# Antibody variants against a bacterial nucleotidyl transferase domain protein

The target is a bacterial polymerase nucleotidyl transferase domain-containing protein: MLNPLAVIERHIAEIRALGARRIGVFGSFARSEAHDESDVDVYVEFEDEKRTYDNFFALHELLEKLLGRSVDLVTDKALTETKARLILPTVRYAAVHP

The starting antibody Fv, with heavy (HC) and light (LC) chains each numbered sequentially: VH: QVQLVQSGAEVKKPGASVKVSCKASGYVLRSLLFTWVRQAPGQGLEWMGWISYSSGNTNYAQRLQGRVTMTTDTSTSTAYMELRSLRSDDTAVYYCARSLKFKYLEDQPFLDPWGQGTLVTVSS VL: DIQMTQSPSSLSASVGDRVTITCRASQSLDSEPNWYQQKPGKAPKLLISAAGLSISGVPSRFSGSGSGTDFTLTISSLQPDDFATYYCQQAHNGVFTFGQGTKLEIK

In silico complex, binder last:
């Protein structure tokens, strides 16, 4: 069974280099309801100066390569208040290592 | 950097079909939607539909249902749009563009990059 | 489907002017629409993203604002390079719709 959070934690240095201040998993993988074909729902907060088109797509590409499946990459600035109230309490954040 | 390169211009007669290709260079996200937009001379942009690169699922504009088919070839990173039963008012530049599938951000998909466009002229 | 109505359909302005183009949605949108610039003979180019991402190569004089049904694109100081047609776009429930376009002519 894919464990996206473990994969993200294993590659956290690469992910932070793209400007991710904080990153986590939500949706079916966070609830342990995922199937083999499930998309991975990933929430990211970029450092303000790093919230760029290039970093977003570079991170999206990296995550798809690492996880081997489709990723739904969501930033804090892209969420409406309503969606933020529903999603943010469910996010399981990657450990900020050692 | 992803680039989308489309097939060349075509001249067709009414009743014929046209199939336009759109090849992506570089990495193609699994969540990518190849989105097709056309623009008749002097007119605005009209969304035609999209196809999911990874799943092959499609969503077509209601006005084009029954006349349009979109497909992908994942081995060549290429999408195709076929429009059948052509009429003179199908004369347009046909664009492909990248958008992304977002489960939680359904209202936000943007189109970037765009292909260079393919002129399809339908005349008798 | 959500209709997007742009106004004006065309306008003329001088270099240095502040220009606003409006886009009204037939239903309330969750987020701002995307904005595109199209020059004659060229594909549209993304100017403003609803996702709040900085887009390399887009001058800072371009900004988007608004909420609900009413949205604006602002060019704070018009430059000769800004002659183009501008489109807003939304994608509710996977159905993309564009405004009809606003043609901006430089006096």
């Amino acid at each position: 069974m894919l464990n996206p959070l473990a994969v993200i934690e294993r590659h956290i240095a690469e992910i932070r280099a793209l400007g991710a201040r904080r990153i986590g998993v939500f949706g079916s993988f966070a609830r342990s309801e995922a199937h083999d074909e499930s998309d991975v729902d990933v929430y990211v907060e970029f450092e303000d100066e790093k919230r760029t088109y290039d970093n977003f797509f570079a991170l999206h590409e990296l995550l798809e390569k690492l996880l081997g499946r489709s990723v739904d990459l969501v930033t804090d600035k892209a969420l409406t208040e309503t969606k933020a109230r529903l999603i943010l309490p469910t996010v399981r954040y990657a450990a900020v290592h050692p | 950097q992803v680039q989308l390169v489309q097939s060349g211009a075509e001249v067709k007669k009414p009743g014929a079909s046209v199939k336009v290709s759109c090849k992506a260079s570089g990495y193609v996200l699994r969540s990518l939607l190849f989105t097709w937009v056309r623009q008749a001379p002097g007119q605005g942009l009209e969304w035609m539909g999209w196809i999911s690169y990874s799943s092959g699922n499609t969503n077509y504009a209601q006005r084009l249902q029954g006349r349009v088919t979109m497909t992908t070839d994942t081995s060549t990173s290429t999408a195709y749009m076929e429009l059948r039963s052509l009429r003179s008012d199908d004369t347009a530049v046909y664009y492909c563009a990248r958008s992304l599938k977002f489960k939680y951000l359904e209202d936000q998909p943007f189109l970037d990059p765009w292909g260079q466009g393919t002129l399809v002229t339908v005349s008798s | 489907d959500i209709q997007m109505t742009q106004s004006p359909s065309s306008l003329s302005a001088s270099v240095g002017d502040r220009v606003t183009i409006t886009c009204r949605a037939s239903q309330s949108l969750d987020s701002e629409p995307n904005w595109y610039q199209q020059k004659p003979g060229k594909a549209p180019k993304l100017l403003i993203s609803a996702a709040g991402l900085s887009i390399s190569g887009v001058p800072s004089r371009f900004s988007g604002s608004g909420s609900g049904t009413d949205f604006t694109l602002t060019i704070s100081s018009l430059q000769p390079d800004d002659f183009a047609t501008y489109y807003c776009q939304q994608a509710h429930n996977g159905v993309f719709t564009f405004g009809q376009g606003t043609k901006l002519e430089i006096k």

All structures and changes in binding described here are computed, not measured.

## HC F102L and LC G52D

HC F102, in CDR-H3, rests on target F56, while LC G52, in CDR-L2, grazes target R51. Would the binder bind better or worse after these replacements?

Neither; predicted binding is similar, so the starting design stays. The leucine only brushes target F56, while the aspartate forms a salt bridge with target R51. Gain and loss may cancel.

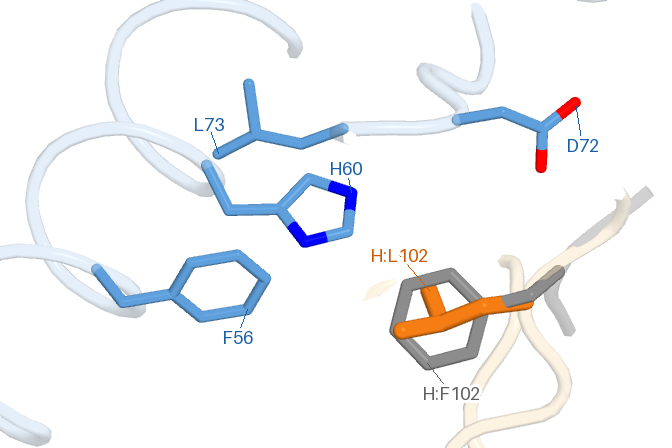
HC F102L near target F56 and H60, with the old side chain gray, the new one orange and target residues blue. Only one of the repeated predictions is pictured each time, with dashes for its possible hydrogen bonds; the discussion ignores those that don't recur across predictions.

## LC D30E and LC L53I

LC D30, in CDR-L1, forms a salt bridge with target K83, and LC L53 packs against target T52, Y53 and F56. Do these replacements leave affinity intact?

Yes, predicted affinity holds, and neither is adopted. The glutamate trades the bridge for a hydrogen bond to target T82, and the isoleucine retains target Y53 and F56. Similar chemistry probably limits the effect.

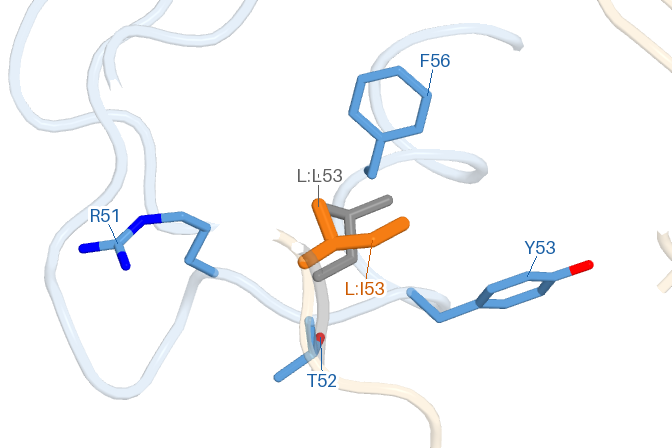
LC L53I beside target T52, Y53 and F56.

## HC S31R and HC L100S

HC S31, in CDR-H1, hydrogen-bonds to target H60 and E64, and HC L100 lies against target F57. Is this pair harmful or helpful?

Harmful, in the prediction. The arginine reaches target D39 but gives up both hydrogen bonds, and the small, polar serine probably covers target F57 poorly.

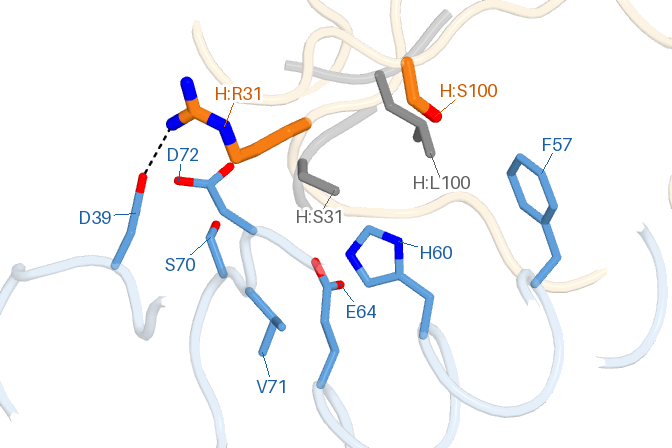
HC S31R and HC L100S with target D39, F57, H60 and E64.

## HC L29N, HC S31Y and LC L53V

HC L29 lies along target helix residues F57, H60, E61 and E64. HC S31 bonds to that helix, and LC L53 touches target T52, Y53 and F56. Is it true that this variant and the starting design bind about equally?

False; the variant is predicted to bind far worse. The asparagine keeps only target H60, the tyrosine reaches toward target V71 and D72, and the valine loses target F56. Thinner hydrophobic coverage is a likely cause.

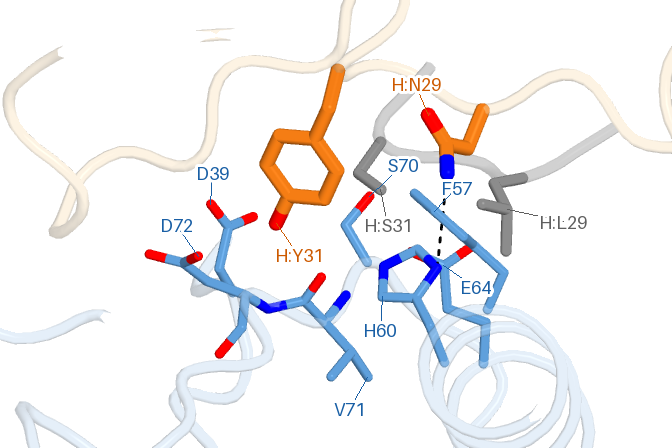
HC S31Y and HC L29N with target F57, H60, E64 and V71.

## HC R30K, HC S31W and LC D30S

HC R30 contacts target E64, R69 and S70, HC S31 bonds to target H60 and E64, and LC D30 pairs with target K83. Do these replacements make the binder less effective?

Yes, weaker binding is expected. The lysine keeps only target S70, the tryptophan leans on target H60, and the salt bridge disappears. HC L29 also loses contacts, suggesting that CDR-H1 sits less snugly.

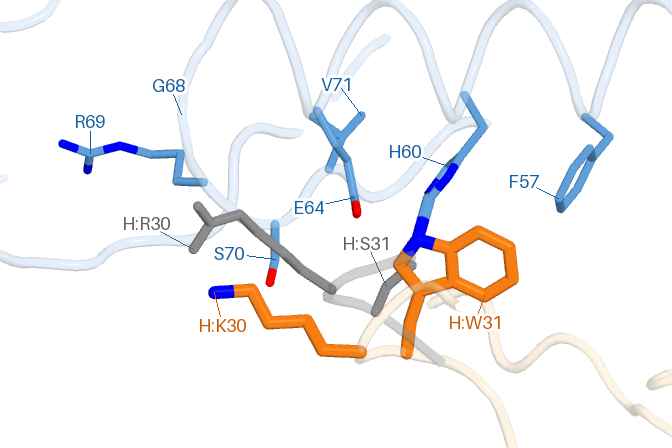
HC S31W and HC R30K with target H60, E64, R69 and S70.

## HC F102L, LC D30E and LC A51L

HC F102 touches target F56, LC D30 pairs with target K83, and LC A51 skims target T75, K77 and A78. Would binding be better or worse?

Far better, by prediction, making this the best design so far. LC L51 now packs against target F56, while HC L102 and LC E30 make only glancing contact. The new leucine may take over the aromatic surface that HC F102 vacates, although no variant tests it alone.

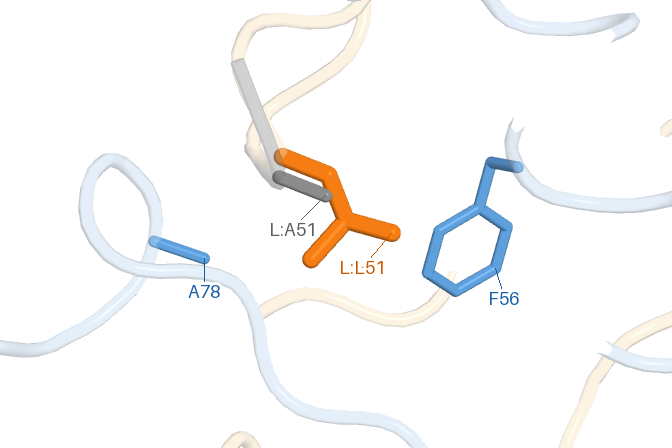
LC A51L with target F56 and A78.

## HC L100I and LC G52W

HC L100 rests on target F57, and LC G52 scarcely meets target R51. Does the affinity of the best design so far survive these replacements?

No, predicted affinity drops sharply. The isoleucine still touches target F57 and the tryptophan reaches target K77, but HC Y104 and HC L105 lose contacts. Added bulk or altered branching may displace CDR-H3.

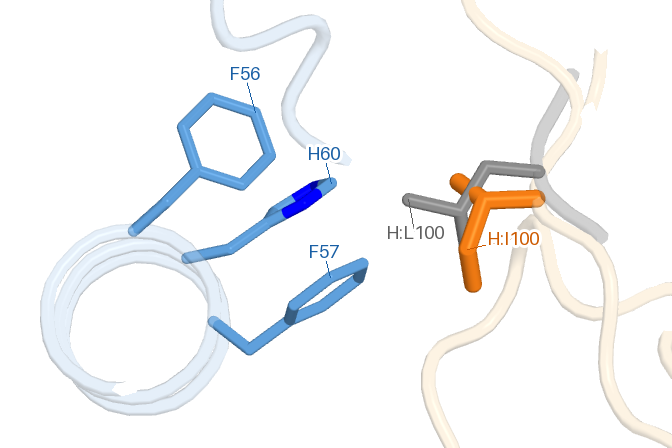
HC L100I beside target F56, F57 and H60.

## HC L29E, HC L105N and LC S54A

HC L29 spans target F57, H60, E61 and E64, HC L105 covers target V74, A78 and L79, and LC S54 makes backbone bonds with target R51 and Y53. Are the replacements harmful or helpful?

They are predicted to be harmful. The alanine preserves the backbone bonds, but the glutamate keeps only target H60 and the asparagine makes little contact. Polar groups probably replace leucine packing poorly, especially an acid near target E61 and E64.

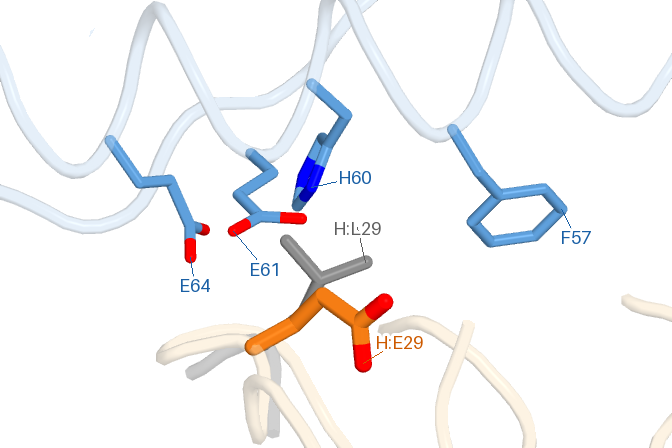
HC L29E facing target F57, H60, E61 and E64.

## HC P109A and LC L53I

HC P109, in CDR-H3, has no lasting target contact, while LC L53 lies against target T52, Y53 and F56. Is it true that this variant and the best design so far bind about equally?

False; the variant is predicted to bind better and becomes the best design so far. The alanine stays clear of the target and the isoleucine keeps the same partners, so contacts do not explain the gain. Removing proline might let the loop relax.

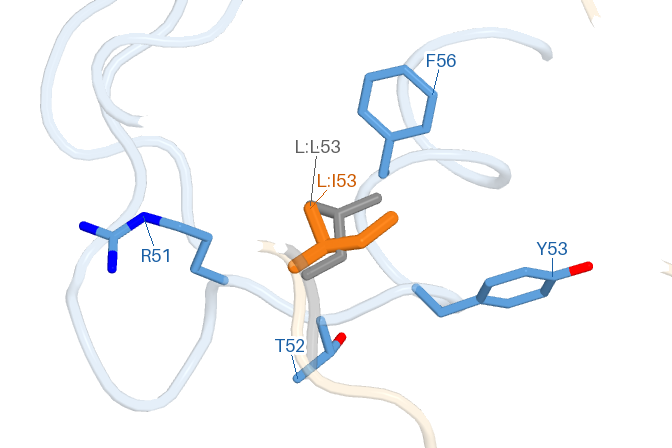
LC L53I among target R51, T52, Y53 and F56.

## HC Y27D and HC Y104N

HC Y27 lies on target E61, E64 and K65. HC Y104 packs against target F26, D41, D72, V74 and I87, hydrogen-bonding to D41. Does replacing both tyrosines make the binder less effective?

Yes, according to the prediction. The aspartate sits near target E61, where like charges probably repel. The asparagine adds hydrogen bonds to target D72 but falls short of target I87.

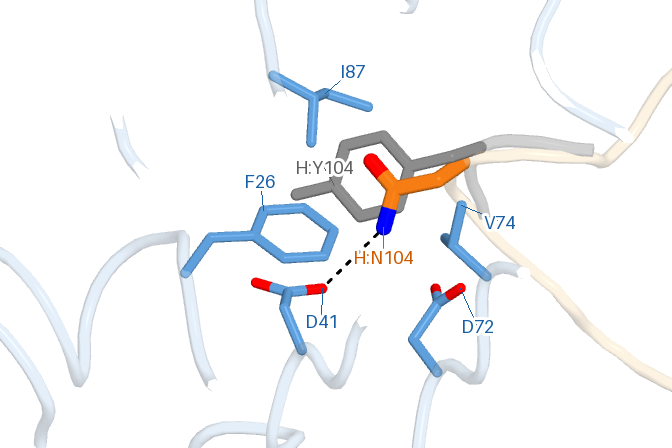
HC Y104N with target F26, D41, D72, V74 and I87.

## HC L102I and HC F110W

HC L102 lightly touches target F56, H60, D72 and L73, and HC F110 sits against target Y53 and F57. Would these replacements improve or weaken binding?

Predicted binding is far weaker. The tryptophan keeps both aromatic partners and the isoleucine meets target D72, while HC K103 and HC Y104 lose their packing there. Crowding may shift the loop, though the contacts hardly explain so large a loss.

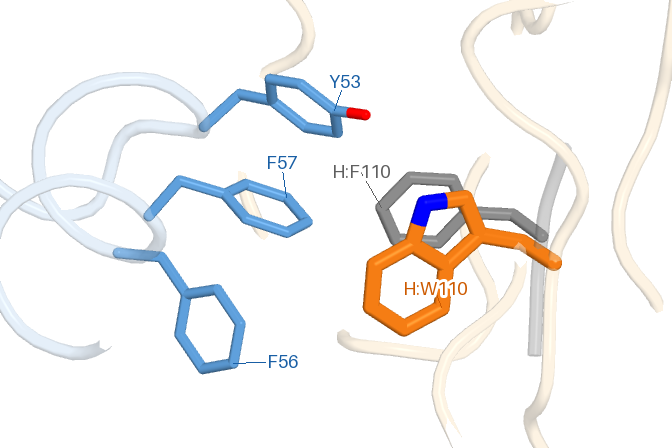
HC F110W beside target Y53, F56 and F57.

## HC Y104S and HC L105E

HC Y104 occupies the site around target F26, V74 and I87, and HC L105 now touches only target A78. Does this pair leave affinity intact?

No, computed affinity falls. The serine hydrogen-bonds to target D72 but loses the ring's packing. The glutamate lies against target V74 and A78, probably an unfavorable setting for a charge.

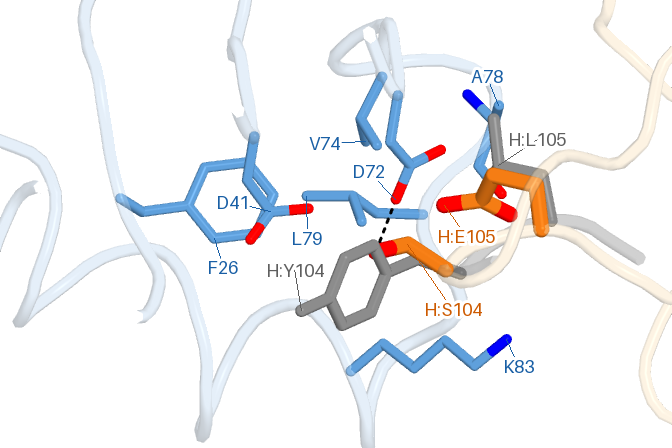
HC Y104S and HC L105E with target F26, D72, V74 and A78.

## HC Y104Q and LC I53P

HC Y104 contacts target F26, V74 and I87 and bonds to target D41, while LC I53 covers target T52, Y53 and F56. Is this variant harmful or helpful?

It is predicted to be very harmful. The glutamine keeps those hydrophobic neighbors but loses target D41. The proline loses target F56 and may distort CDR-L2, and HC R98 no longer bonds to target Y53.

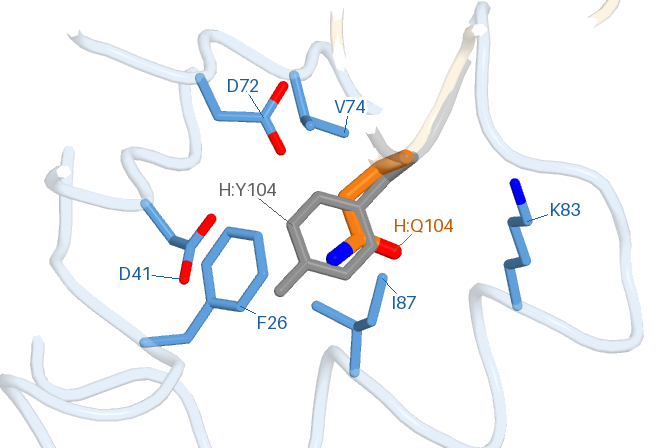
HC Y104Q with target F26, D41, V74 and I87.

## HC K103N and HC Y104K

HC K103 forms a salt bridge with target D41, next to the HC Y104 ring on target F26, V74 and I87. Is it true that this variant and the best design so far bind about equally?

False; weaker binding is predicted. The asparagine bonds to target D39, and the new lysine pairs with target D41 and D72 but misses target I87. Salt bridges apparently cannot offset the loss of the original pair.

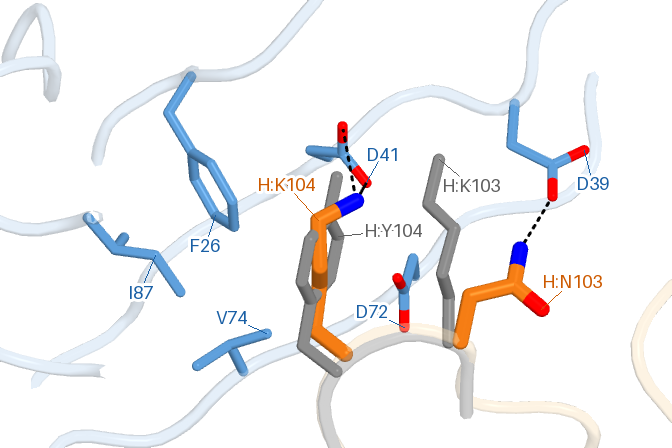
HC Y104K and HC K103N with target D39, D41, D72 and I87.

## HC L100D and LC G52L

HC L100 packs against target F57, and LC G52 grazes target R51. Do these replacements make the binder less effective?

Yes, much less, by prediction. The aspartate hardly touches target F57, and its charge probably suits that ring poorly. The leucine reaches target K77, as tryptophan did, and may likewise crowd the interface.

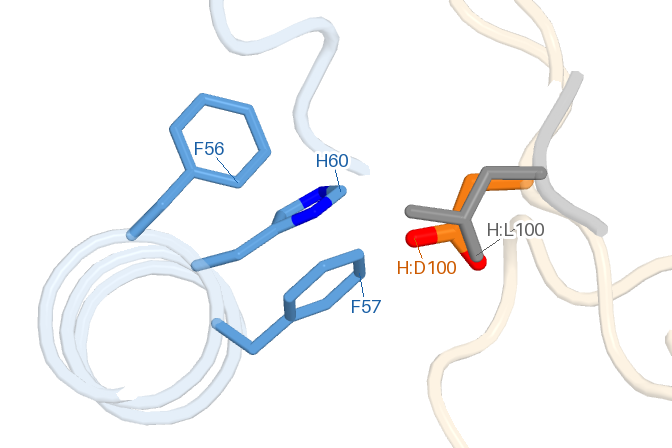
HC L100D near target F56, F57 and H60.

## The best design overall

Carrying HC F102L and P109A with LC D30E, A51L and L53I, this design is predicted to bind far better than the start: VH: QVQLVQSGAEVKKPGASVKVSCKASGYVLRSLLFTWVRQAPGQGLEWMGWISYSSGNTNYAQRLQGRVTMTTDTSTSTAYMELRSLRSDDTAVYYCARSLKLKYLEDQAFLDPWGQGTLVTVSS VL: DIQMTQSPSSLSASVGDRVTITCRASQSLESEPNWYQQKPGKAPKLLISALGISISGVPSRFSGSGSGTDFTLTISSLQPDDFATYYCQQAHNGVFTFGQGTKLEIK

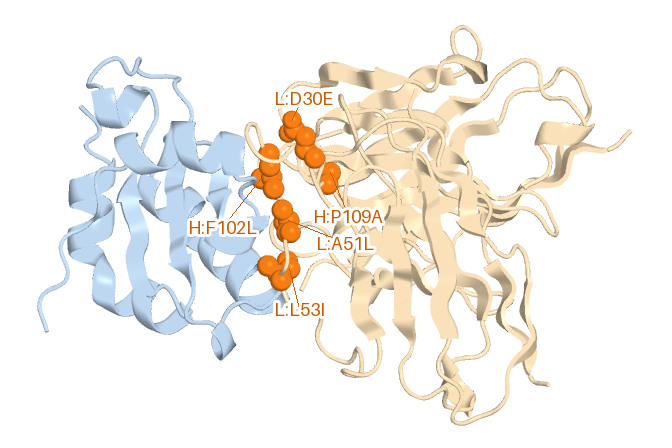
The final complex, with the target pale blue, the binder pale orange and side chains that differ from the start as orange spheres.

## What the target wants

The predictions favor hydrophobic cover for target Y53, F56 and F57, supplied by HC L100, HC F110, LC L51 and LC I53, with HC R98 and HC D112 hydrogen-bonding to target Y53. Along the target helix from H60 to K65, they favor aromatic HC Y27 and aliphatic HC L29, supported by HC R30 and a small HC S31.

Around target F26, D41 and I87, they favor a positive charge at HC 103 and tyrosine at HC 104, which combines broad packing with a hydrogen bond. Every variant replacing that tyrosine is predicted to bind worse.

The predictions disfavor acids facing target E61 and E64, polar residues at HC 100 and HC 105, proline at LC 53, and added bulk at HC 31, HC 110 or LC 52. Because replacements are always tested together, each single-position preference remains an inference.